# Designing a minibinder for the bacterial ribonuclease P protein

The target, the protein component of bacterial ribonuclease P: MILRTHRFHGHNSLNFVYAKGSSFRASNMSLRVVLNQRRQAYRCAVVVSKKTSKSAVVRNRIRRRIFEQIRLNGEKIQKPWDIVVTVHSDQVAQVTSDELNTTLKKLLLQAGVLE

The starting design, a 71-residue minibinder: DEEEEEAKLFRIIFLLIDFKEERGLPRGIFTFRLGNKTYTAEIQPEGEDEDEDDEYNFFSVDLEEEDDEQQ

Predicted structure:
Amino acid sequence: MILRTHRFHGHNSLNFVYAKGSSFRASNMSLRVVLNQRRQAYRCAVVVSKKTSKSAVVRNRIRRRIFEQIRLNGEKIQKPWDIVVTVHSDQVAQVTSDELNTTLKKLLLQAGVLE
Amino acid sequence: DEEEEEAKLFRIIFLLIDFKEERGLPRGIFTFRLGNKTYTAEIQPEGEDEDEDDEYNFFSVDLEEEDDEQQ
Repeated sequence: MILRTHRFHGHNSLNFVYAKGSSFRASNMSLRVVLNQRRQAYRCAVVVSKKTSKSAVVRNRIRRRIFEQIRLNGEKIQKPWDIVVTVHSDQVAQVTSDELNTTLKKLLLQAGVLE
Repeated sequence: DEEEEEAKLFRIIFLLIDFKEERGLPRGIFTFRLGNKTYTAEIQPEGEDEDEDDEYNFFSVDLEEEDDEQQ
């Protein structure tokens, strides 16, 4: 496999491994997706930075709430998408579950990952 | 710009996830530079305490920008 020869040295490694993906944005979070043809199932990473919240408890709550919503839609994600949800506001820790579901489902639909 | 930085960060995150999974690490702490910033990403799988098929689908990423080499 030719991909395993690269070290993780800045820009060159980035260009070698992954395509840019497609990005979709809401007010408090964004979604970026790419098909990973080397896998059989989707993956999801949720990114929360200290700039979004300095409280580890709050950051963990945000991630768990997002993972729950992704799991609820998981049976509709039938291709091996690599998905990143990047959280831009700690409001995500406090919005209602209905509001969170609406935001995430809209992004997932826009990205074409729900079937 | 902001879109380019986001795209690069996306690619780094999944490259690190692949590296972590390839090595069987339960948690990874990685430091890298992007633009004029140094990032530290802590990556670990989320959920599934009952399943030992060991293929994780969900990853928690805690991201920190470098700060305070000065104090």

The binder's third strand pairs with the target's backbone from Cys44 to Lys50. Its first helix lies across target Lys20, Arg32, Val34, Arg43 and Val84, so the site mixes nonpolar patches with positive charge. All structures and binding effects here come from computation, not measurement.

Each variant is built on, and compared with, the best design so far, called the template.

## Variant 1: A7Q/F14M/S60K

Q: Suppose the binder receives A7Q/F14M/S60K. What happens to binding?

A: It likely improves. In the helix, flexible Met14 keeps phenylalanine's contacts with target Arg43, Asp82 and Val84, and trades Ile83 for Tyr18. Binder Gln7 still rests on target Lys20, while Lys60 in the third strand lies against target Arg63 without serine's hydrogen bond. The binder also shifts, and no single replacement can take the credit. This variant becomes the template.

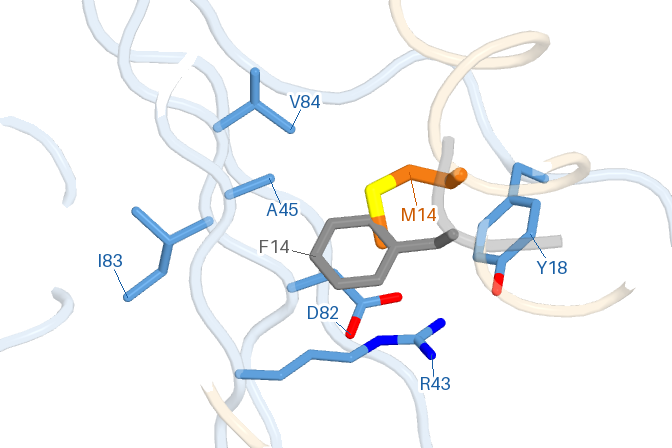
F14M near target Tyr18, Arg43, Asp82 and Val84, with the old side chain gray, the new one orange and target residues blue. Each close-up shows one of several predicted models, with close polar atoms joined by dashes; the text goes by what most predictions agree on, which may be fewer bonds.

## Variant 2: K8M/I17F

Q: Gain, loss or no change from K8M/I17F?

A: A predicted loss. Helix position 8 has no lasting target contact either way. Binder Ile17 only grazes target Arg43 and Ala45, whereas Phe17 presses on Arg43 and Asp82. The binder shifts, its Met14 leaves target Val84, and its Asp18 loses salt bridges to target Arg38 and Arg43. The ring may be crowding its neighbours. The template stays.

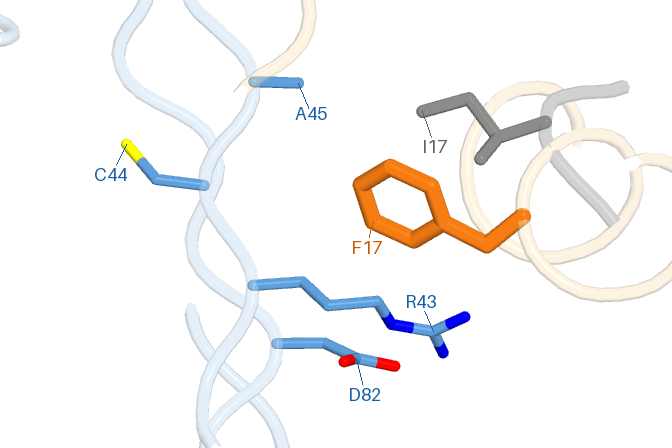
I17F beside target Arg43, Cys44, Ala45 and Asp82.

## Variant 3: I17F/E64D

Q: Which direction does binding move with I17F/E64D?

A: Sharply downward, in the prediction. Binder Phe17 leans on target Arg43 and Ala45, and binder Met14 again loses target Val84. In the third strand, the shorter Asp64 preserves the salt bridge to target Lys50. Suspicion falls on the ring, though the contacts do not explain the larger drop. Neither replacement is kept.

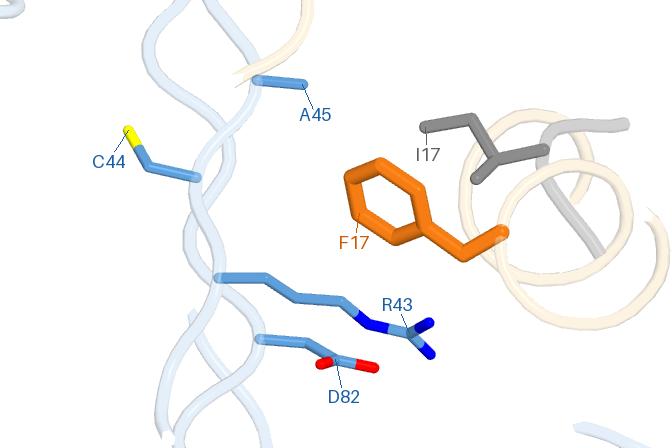
I17F with target Arg43, Ala45 and Asp82.

## Variant 4: D51E/Y56R

Q: Compared with the template, does D51E/Y56R improve binding?

A: No, predicted binding is on a par. Both positions sit in a binder loop. Position 51 holds no contact before or after, and Arg56 only brushes target Arg39, as tyrosine does. Such peripheral side chains probably contribute little, and the template stands.

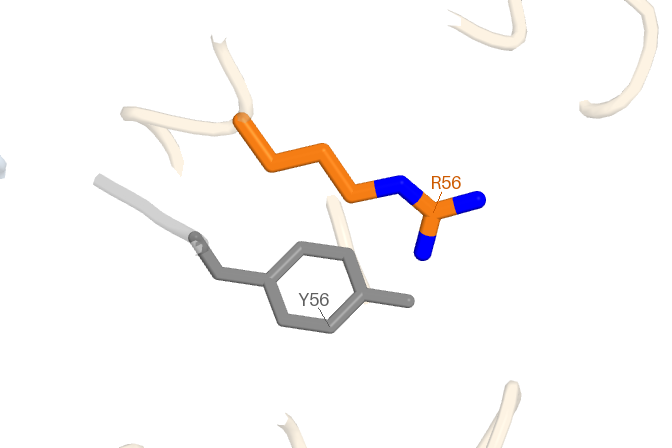
Y56R, with no target residue near enough to draw.

## Variant 5: I17F/E55G/K60S

Q: Suppose I17F/E55G/K60S is introduced. How does binding respond?

A: It probably weakens greatly. Binder Ser60 regains its hydrogen bond to target Arg63, and loop position 55 remains unengaged. Binder Phe17 now presses against target Arg43, Cys44 and Ala45, and once more binder Met14 parts from target Val84. The repetition suggests that bulk at position 17 disturbs helix packing. The variant is dropped.

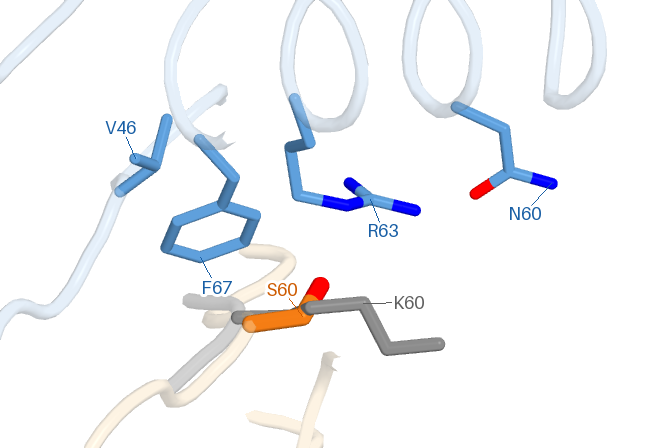
K60S near target Val46, Asn60, Arg63 and Phe67.

## Variant 6: I17V/E55D/F59L

Q: Does I17V/E55D/F59L bring a gain, a loss or no change?

A: A computed loss. In the third strand, Phe59 covers target Ala45 and forms backbone hydrogen bonds with target Cys44 and Val46. Leu59 merely skims this stretch, without those bonds. Binder Val17 settles on target Arg43, and binder Asp55 finds no partner. Looser strand pairing is a plausible cause, although F59L is not tested alone. The template is unchanged.

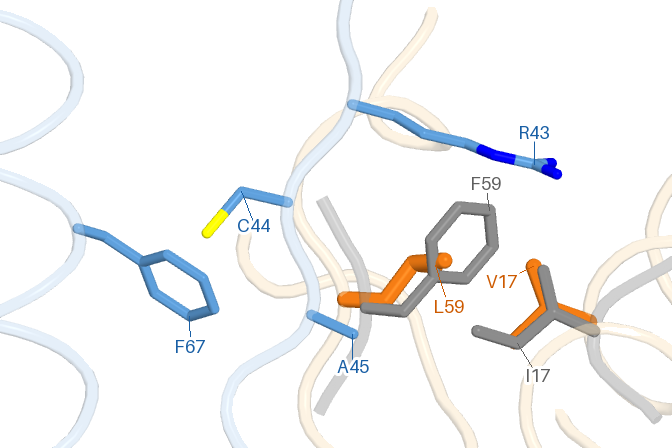
F59L and I17V beside target Arg43, Cys44, Ala45 and Phe67.

## Variant 7: V61L/E64T

Q: Which way does V61L/E64T move binding?

A: Downward, by prediction. In the third strand, Leu61 retains valine's backbone bonds to target Val46 and Val48 and its contact with Val47. Neutral binder Thr64 gives up the salt bridge to target Lys50, and binder Met14 slips off target Val84. Lost charge may matter, as may leucine's weaker preference for strands. Neither replacement carries forward.

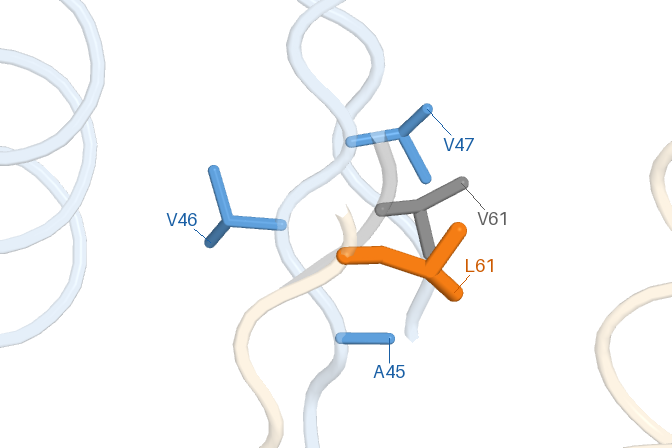
V61L alongside target Ala45, Val46 and Val47.

## Variant 8: E6I/L63A

Q: Does the E6I/L63A version bind better than the template?

A: No, modelled binding declines steeply. Binder Leu63 nestles against target Val47 and Ser49, with backbone bonds to Val48 and Lys50, but Ala63 hardly reaches them. The larger side chain may hold this end of the strand in place. In the helix, Ile6 also exchanges a salt bridge to target Arg25 for packing against Arg32, so the blame cannot be separated. The template stays.

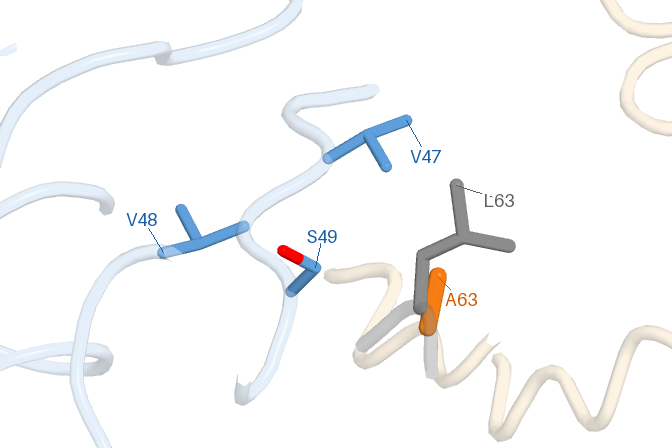
L63A next to target Val47, Val48 and Ser49.

## Variant 9: E22D/E55Q/Y56R

Q: Suppose the binder carries E22D/E55Q/Y56R. What happens to binding?

A: Probably little change at all. Helix position 22 loses a faint touch on target His6, loop position 56 loses one on target Arg39, and binder position 55 stays free. Little seems to depend on these contacts, and the template is retained.

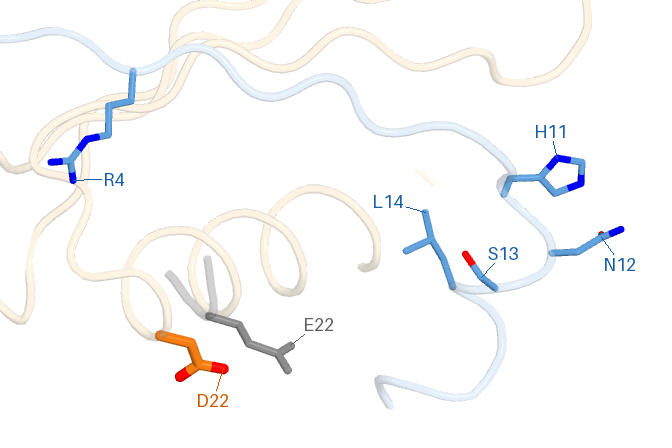
E22D near target Arg4, His11, Asn12 and Ser13.

## Variant 10: E52Q/F59W

Q: Gain, loss or no change from E52Q/F59W?

A: A loss is expected. Loop position 52 has no stable partner in either form. Binder Trp59 keeps the backbone bonds to target Cys44 and Val46 and the packing on Ala45. Elsewhere, binder Asp18 loses its salt bridge to target Arg38, while binder Glu21 gains bridges to target Arg39 and Arg43. Tryptophan may be too large, but the contacts give no clear explanation. The variant is set aside.

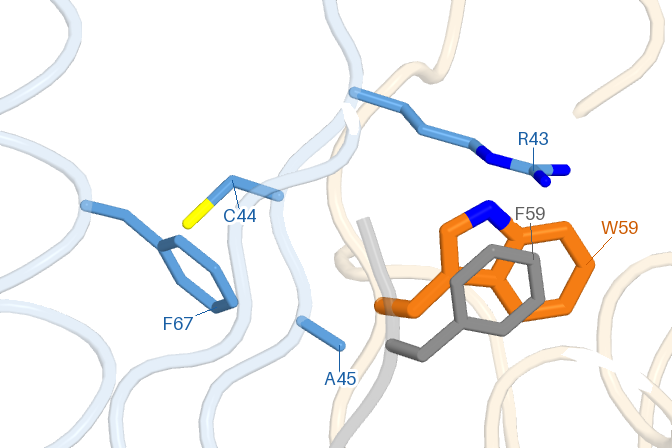
F59W beside target Arg43, Cys44, Ala45 and Phe67.

## Variant 11: M14Q/L15Y

Q: Where does binding go with M14Q/L15Y?

A: Far downward, as computed. In the template, helix residues Met14 and Leu15 both touch target Tyr18, and Met14 also reaches target Arg43, Asp82 and Val84. The variant cannot be placed reliably, so its contacts are unknown. Polar glutamine may suit this partly nonpolar patch poorly, or the bulkier tyrosine may not fit. The template holds.

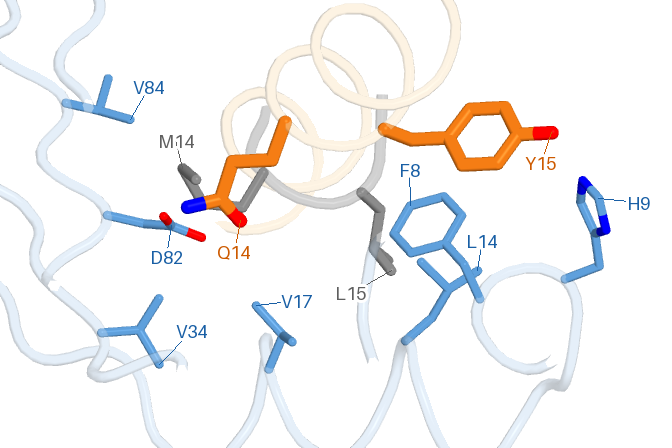
M14Q and L15Y with target Phe8, Val17, Val34 and Val84.

## Variant 12: E55P/E64D

Q: Against the template, does E55P/E64D improve binding?

A: No, predicted binding is about equal. Loop residue Pro55 just brushes target Arg39. Binder Asp64 still lies against target Lys50, though here without a salt bridge. That bridge therefore looks dispensable, which points further toward I17F as the trouble in variant 3. The template remains.

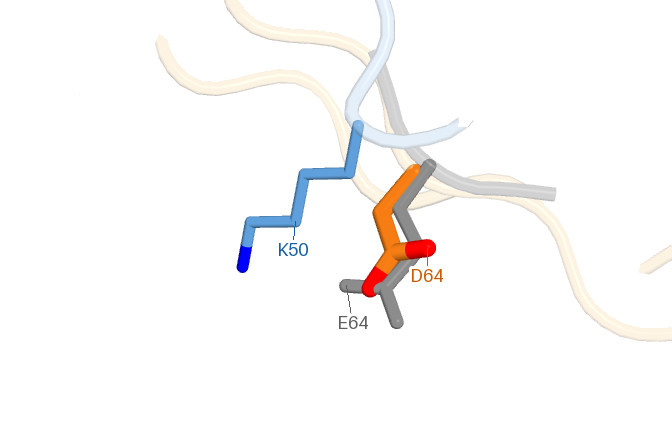
E64D beside target Lys50.

## Variant 13: Q7Y/D18K

Q: Suppose Q7Y/D18K enters the helix. What becomes of binding?

A: It probably weakens severely. Binder Asp18 hydrogen-bonds to target Tyr18 and forms salt bridges with target Arg38 and Arg43. Lys18 forfeits these and brings a positive charge close to Arg38. Binder Tyr7 keeps contact with target Lys20 and adds Arg32, so the charge reversal is the likelier cause. Both replacements are discarded.

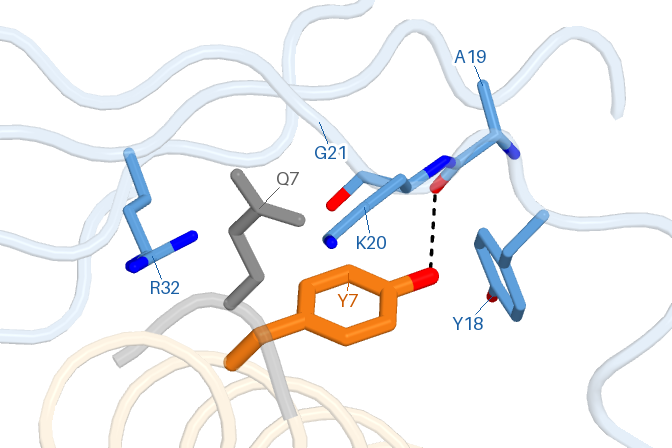
Q7Y near target Tyr18, Lys20, Gly21 and Arg32.

## Variant 14: M14F/F58L

Q: Is M14F/F58L a gain, a loss or neither?

A: A modelled loss. In the third strand, Phe58 fits among target Tyr42, Cys44, Phe67, Ile70 and Arg71, while the smaller Leu58 reaches only Phe67 and Arg71. Restoring binder Phe14 trades target Tyr18 for Ile83, and the binder shifts. An underfilled pocket and altered helix packing could both contribute. The template stays.

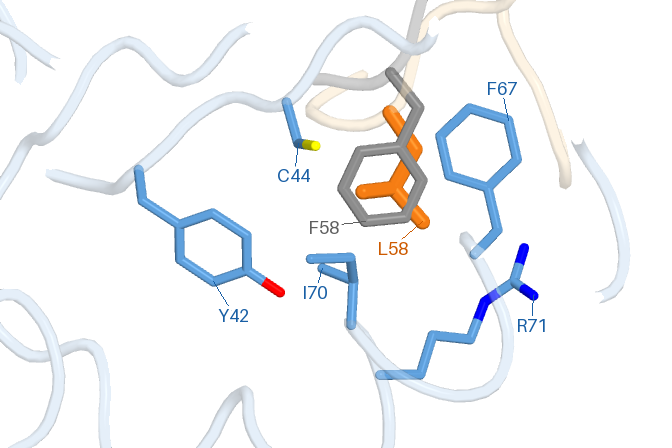
F58L among target Tyr42, Cys44, Phe67, Ile70 and Arg71.

## Variant 15: E6A/M14L

Q: Which direction does binding take with E6A/M14L?

A: Upward, in the prediction. Binder Ala6 gives up the salt bridge to target Arg25. Binder Leu14 keeps target Tyr18, Asp82 and Val84 but releases Arg43. The new contacts appear elsewhere: binder Glu3 and Gln7 hydrogen-bond to target Ser23, and Gln7 rests on target Gly21. Together, the replacements may let the helix seat more snugly. This variant becomes the template.

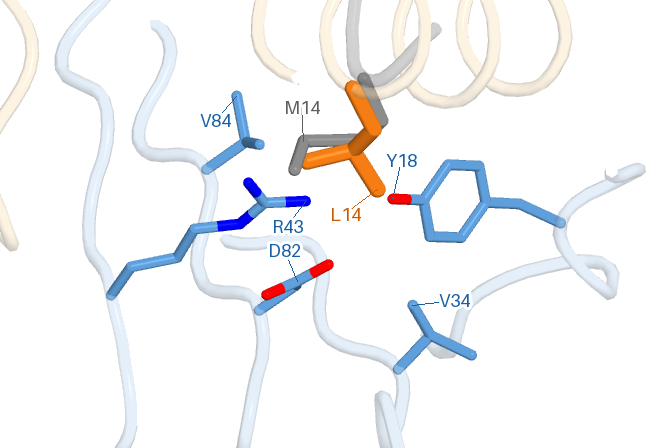
M14L near target Tyr18, Val34, Arg43, Asp82 and Val84.

## Variant 16: E3L/V61Y

Q: Does E3L/V61Y improve on the new template?

A: No, computed binding falls drastically, and no dependable bound arrangement emerges. Leucine cannot supply binder Glu3's hydrogen bond to target Ser23 or its salt bridges to target Arg25 and Arg32. Tyrosine may also crowd the paired strands where binder Val61 meets target Val47. Either could be responsible, and neither is kept.

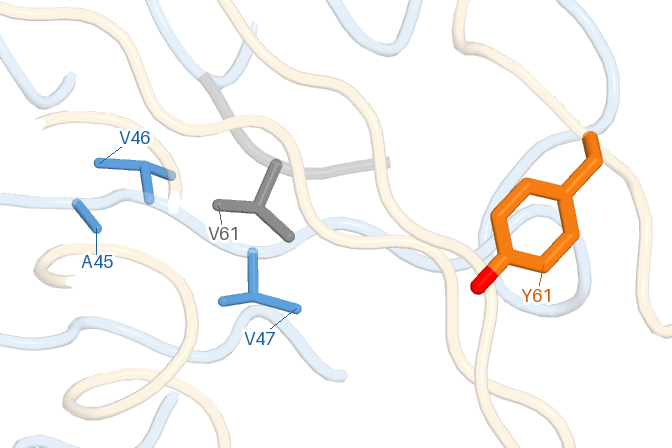
V61Y, laid onto the earlier design's pose, beside target Ala45, Val46 and Val47.

## Variant 17: D18L/R23I/F59L

Q: Suppose D18L/R23I/F59L is introduced. What happens to binding?

A: It likely becomes much weaker. Binder Leu18 loses aspartate's bonds to target Tyr18 and Arg43, and binder Gln7 detaches from target Gly21 and Ser23. Helix position 23 makes no lasting contact either way. This time binder Leu59 preserves both strand pairing and packing, so removing Asp18 is the leading suspect, in line with variant 13. The template stands.

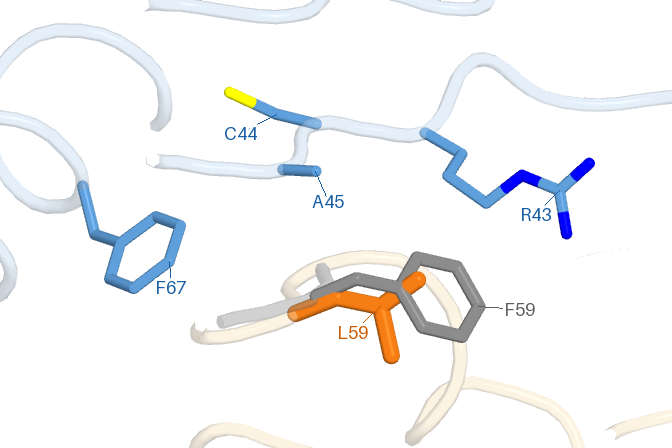
F59L with target Arg43, Cys44, Ala45 and Phe67.

## Variant 18: N57Y/F59Y

Q: Gain, loss or no change from N57Y/F59Y?

A: Essentially no predicted change. Loop residue Tyr57 swaps a hydrogen bond to target Arg39 for packing on Ala41, keeping its backbone bond to target Cys44. Binder Tyr59 reproduces phenylalanine's strand pairing and its contacts with target Arg43 and Ala45, suggesting that a similar ring serves as well. The template is unchanged.

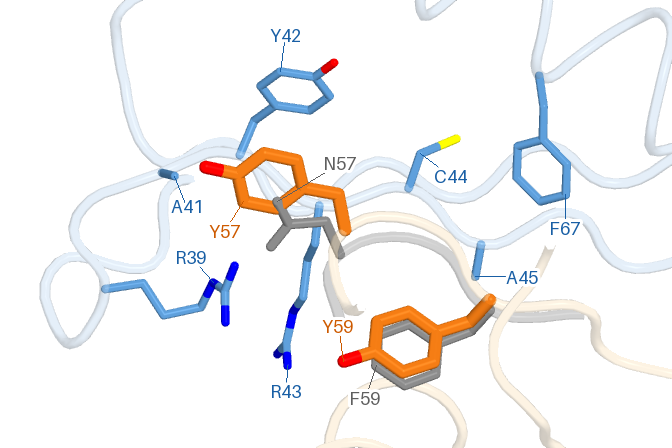
F59Y and N57Y along target Arg39, Ala41, Arg43, Cys44 and Ala45.

## Variant 19: R33P/E48S/K60S

Q: Compared with the template, does R33P/E48S/K60S bind better?

A: No, expected binding is on a par. Binder positions 33, in the first strand, and 48, in a loop, have no steady hold on the target before or after. Binder Ser60 hydrogen-bonds to target Arg63 where lysine lies against it. Either residue appears acceptable, so K60S is unlikely to explain variant 5. The template is retained.

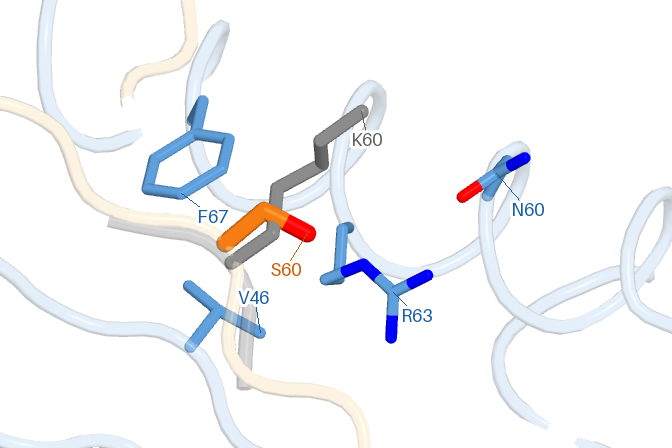
K60S beside target Val46, Asn60, Arg63 and Phe67.

## What this target wants from a binder

The best design is variant 15, which carries E6A/A7Q/F14L/S60K relative to the start and is predicted to bind better than it.

Its sequence: DEEEEAQKLFRIILLLIDFKEERGLPRGIFTFRLGNKTYTAEIQPEGEDEDEDDEYNFFKVDLEEEDDEQQ

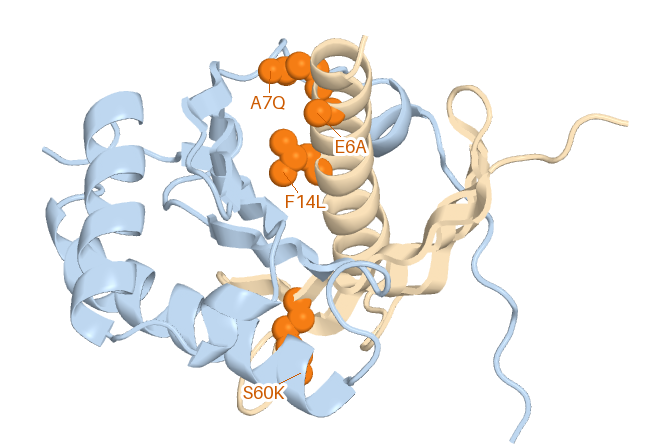
The final complex, with the target pale blue, the binder pale orange and side chains that differ from the start as orange spheres.

The predictions favor a binder strand that pairs with the target backbone from Cys44 to Lys50. Along it, they prefer Phe58 in the pocket around target Phe67, phenylalanine or tyrosine at 59, compact valine at 61 and leucine at 63. Binder Asp62, Glu64 and Glu65 complement nearby target arginines and lysines, although position 64 can accept aspartate.

On the helix, they favor Phe10 over target Val34 and Val84, and a nonpolar, nonaromatic leucine or methionine at 14. Polar contacts flank this patch: binder Glu3 meets target Arg25 and Arg32, binder Gln7 meets target Gly21 and Ser23, and binder Asp18 meets target Tyr18 and Arg43.

Predicted binding suffers in variants that put a ring at binder position 17, remove the acid at 3 or 18, make 14 polar, shrink 58 or 63, enlarge 61, or place leucine or tryptophan at 59. Peripheral loop replacements appear to offer little. Because every variant combines replacements, these preferences remain inferences, firmest where a pattern recurs, as at positions 17 and 18.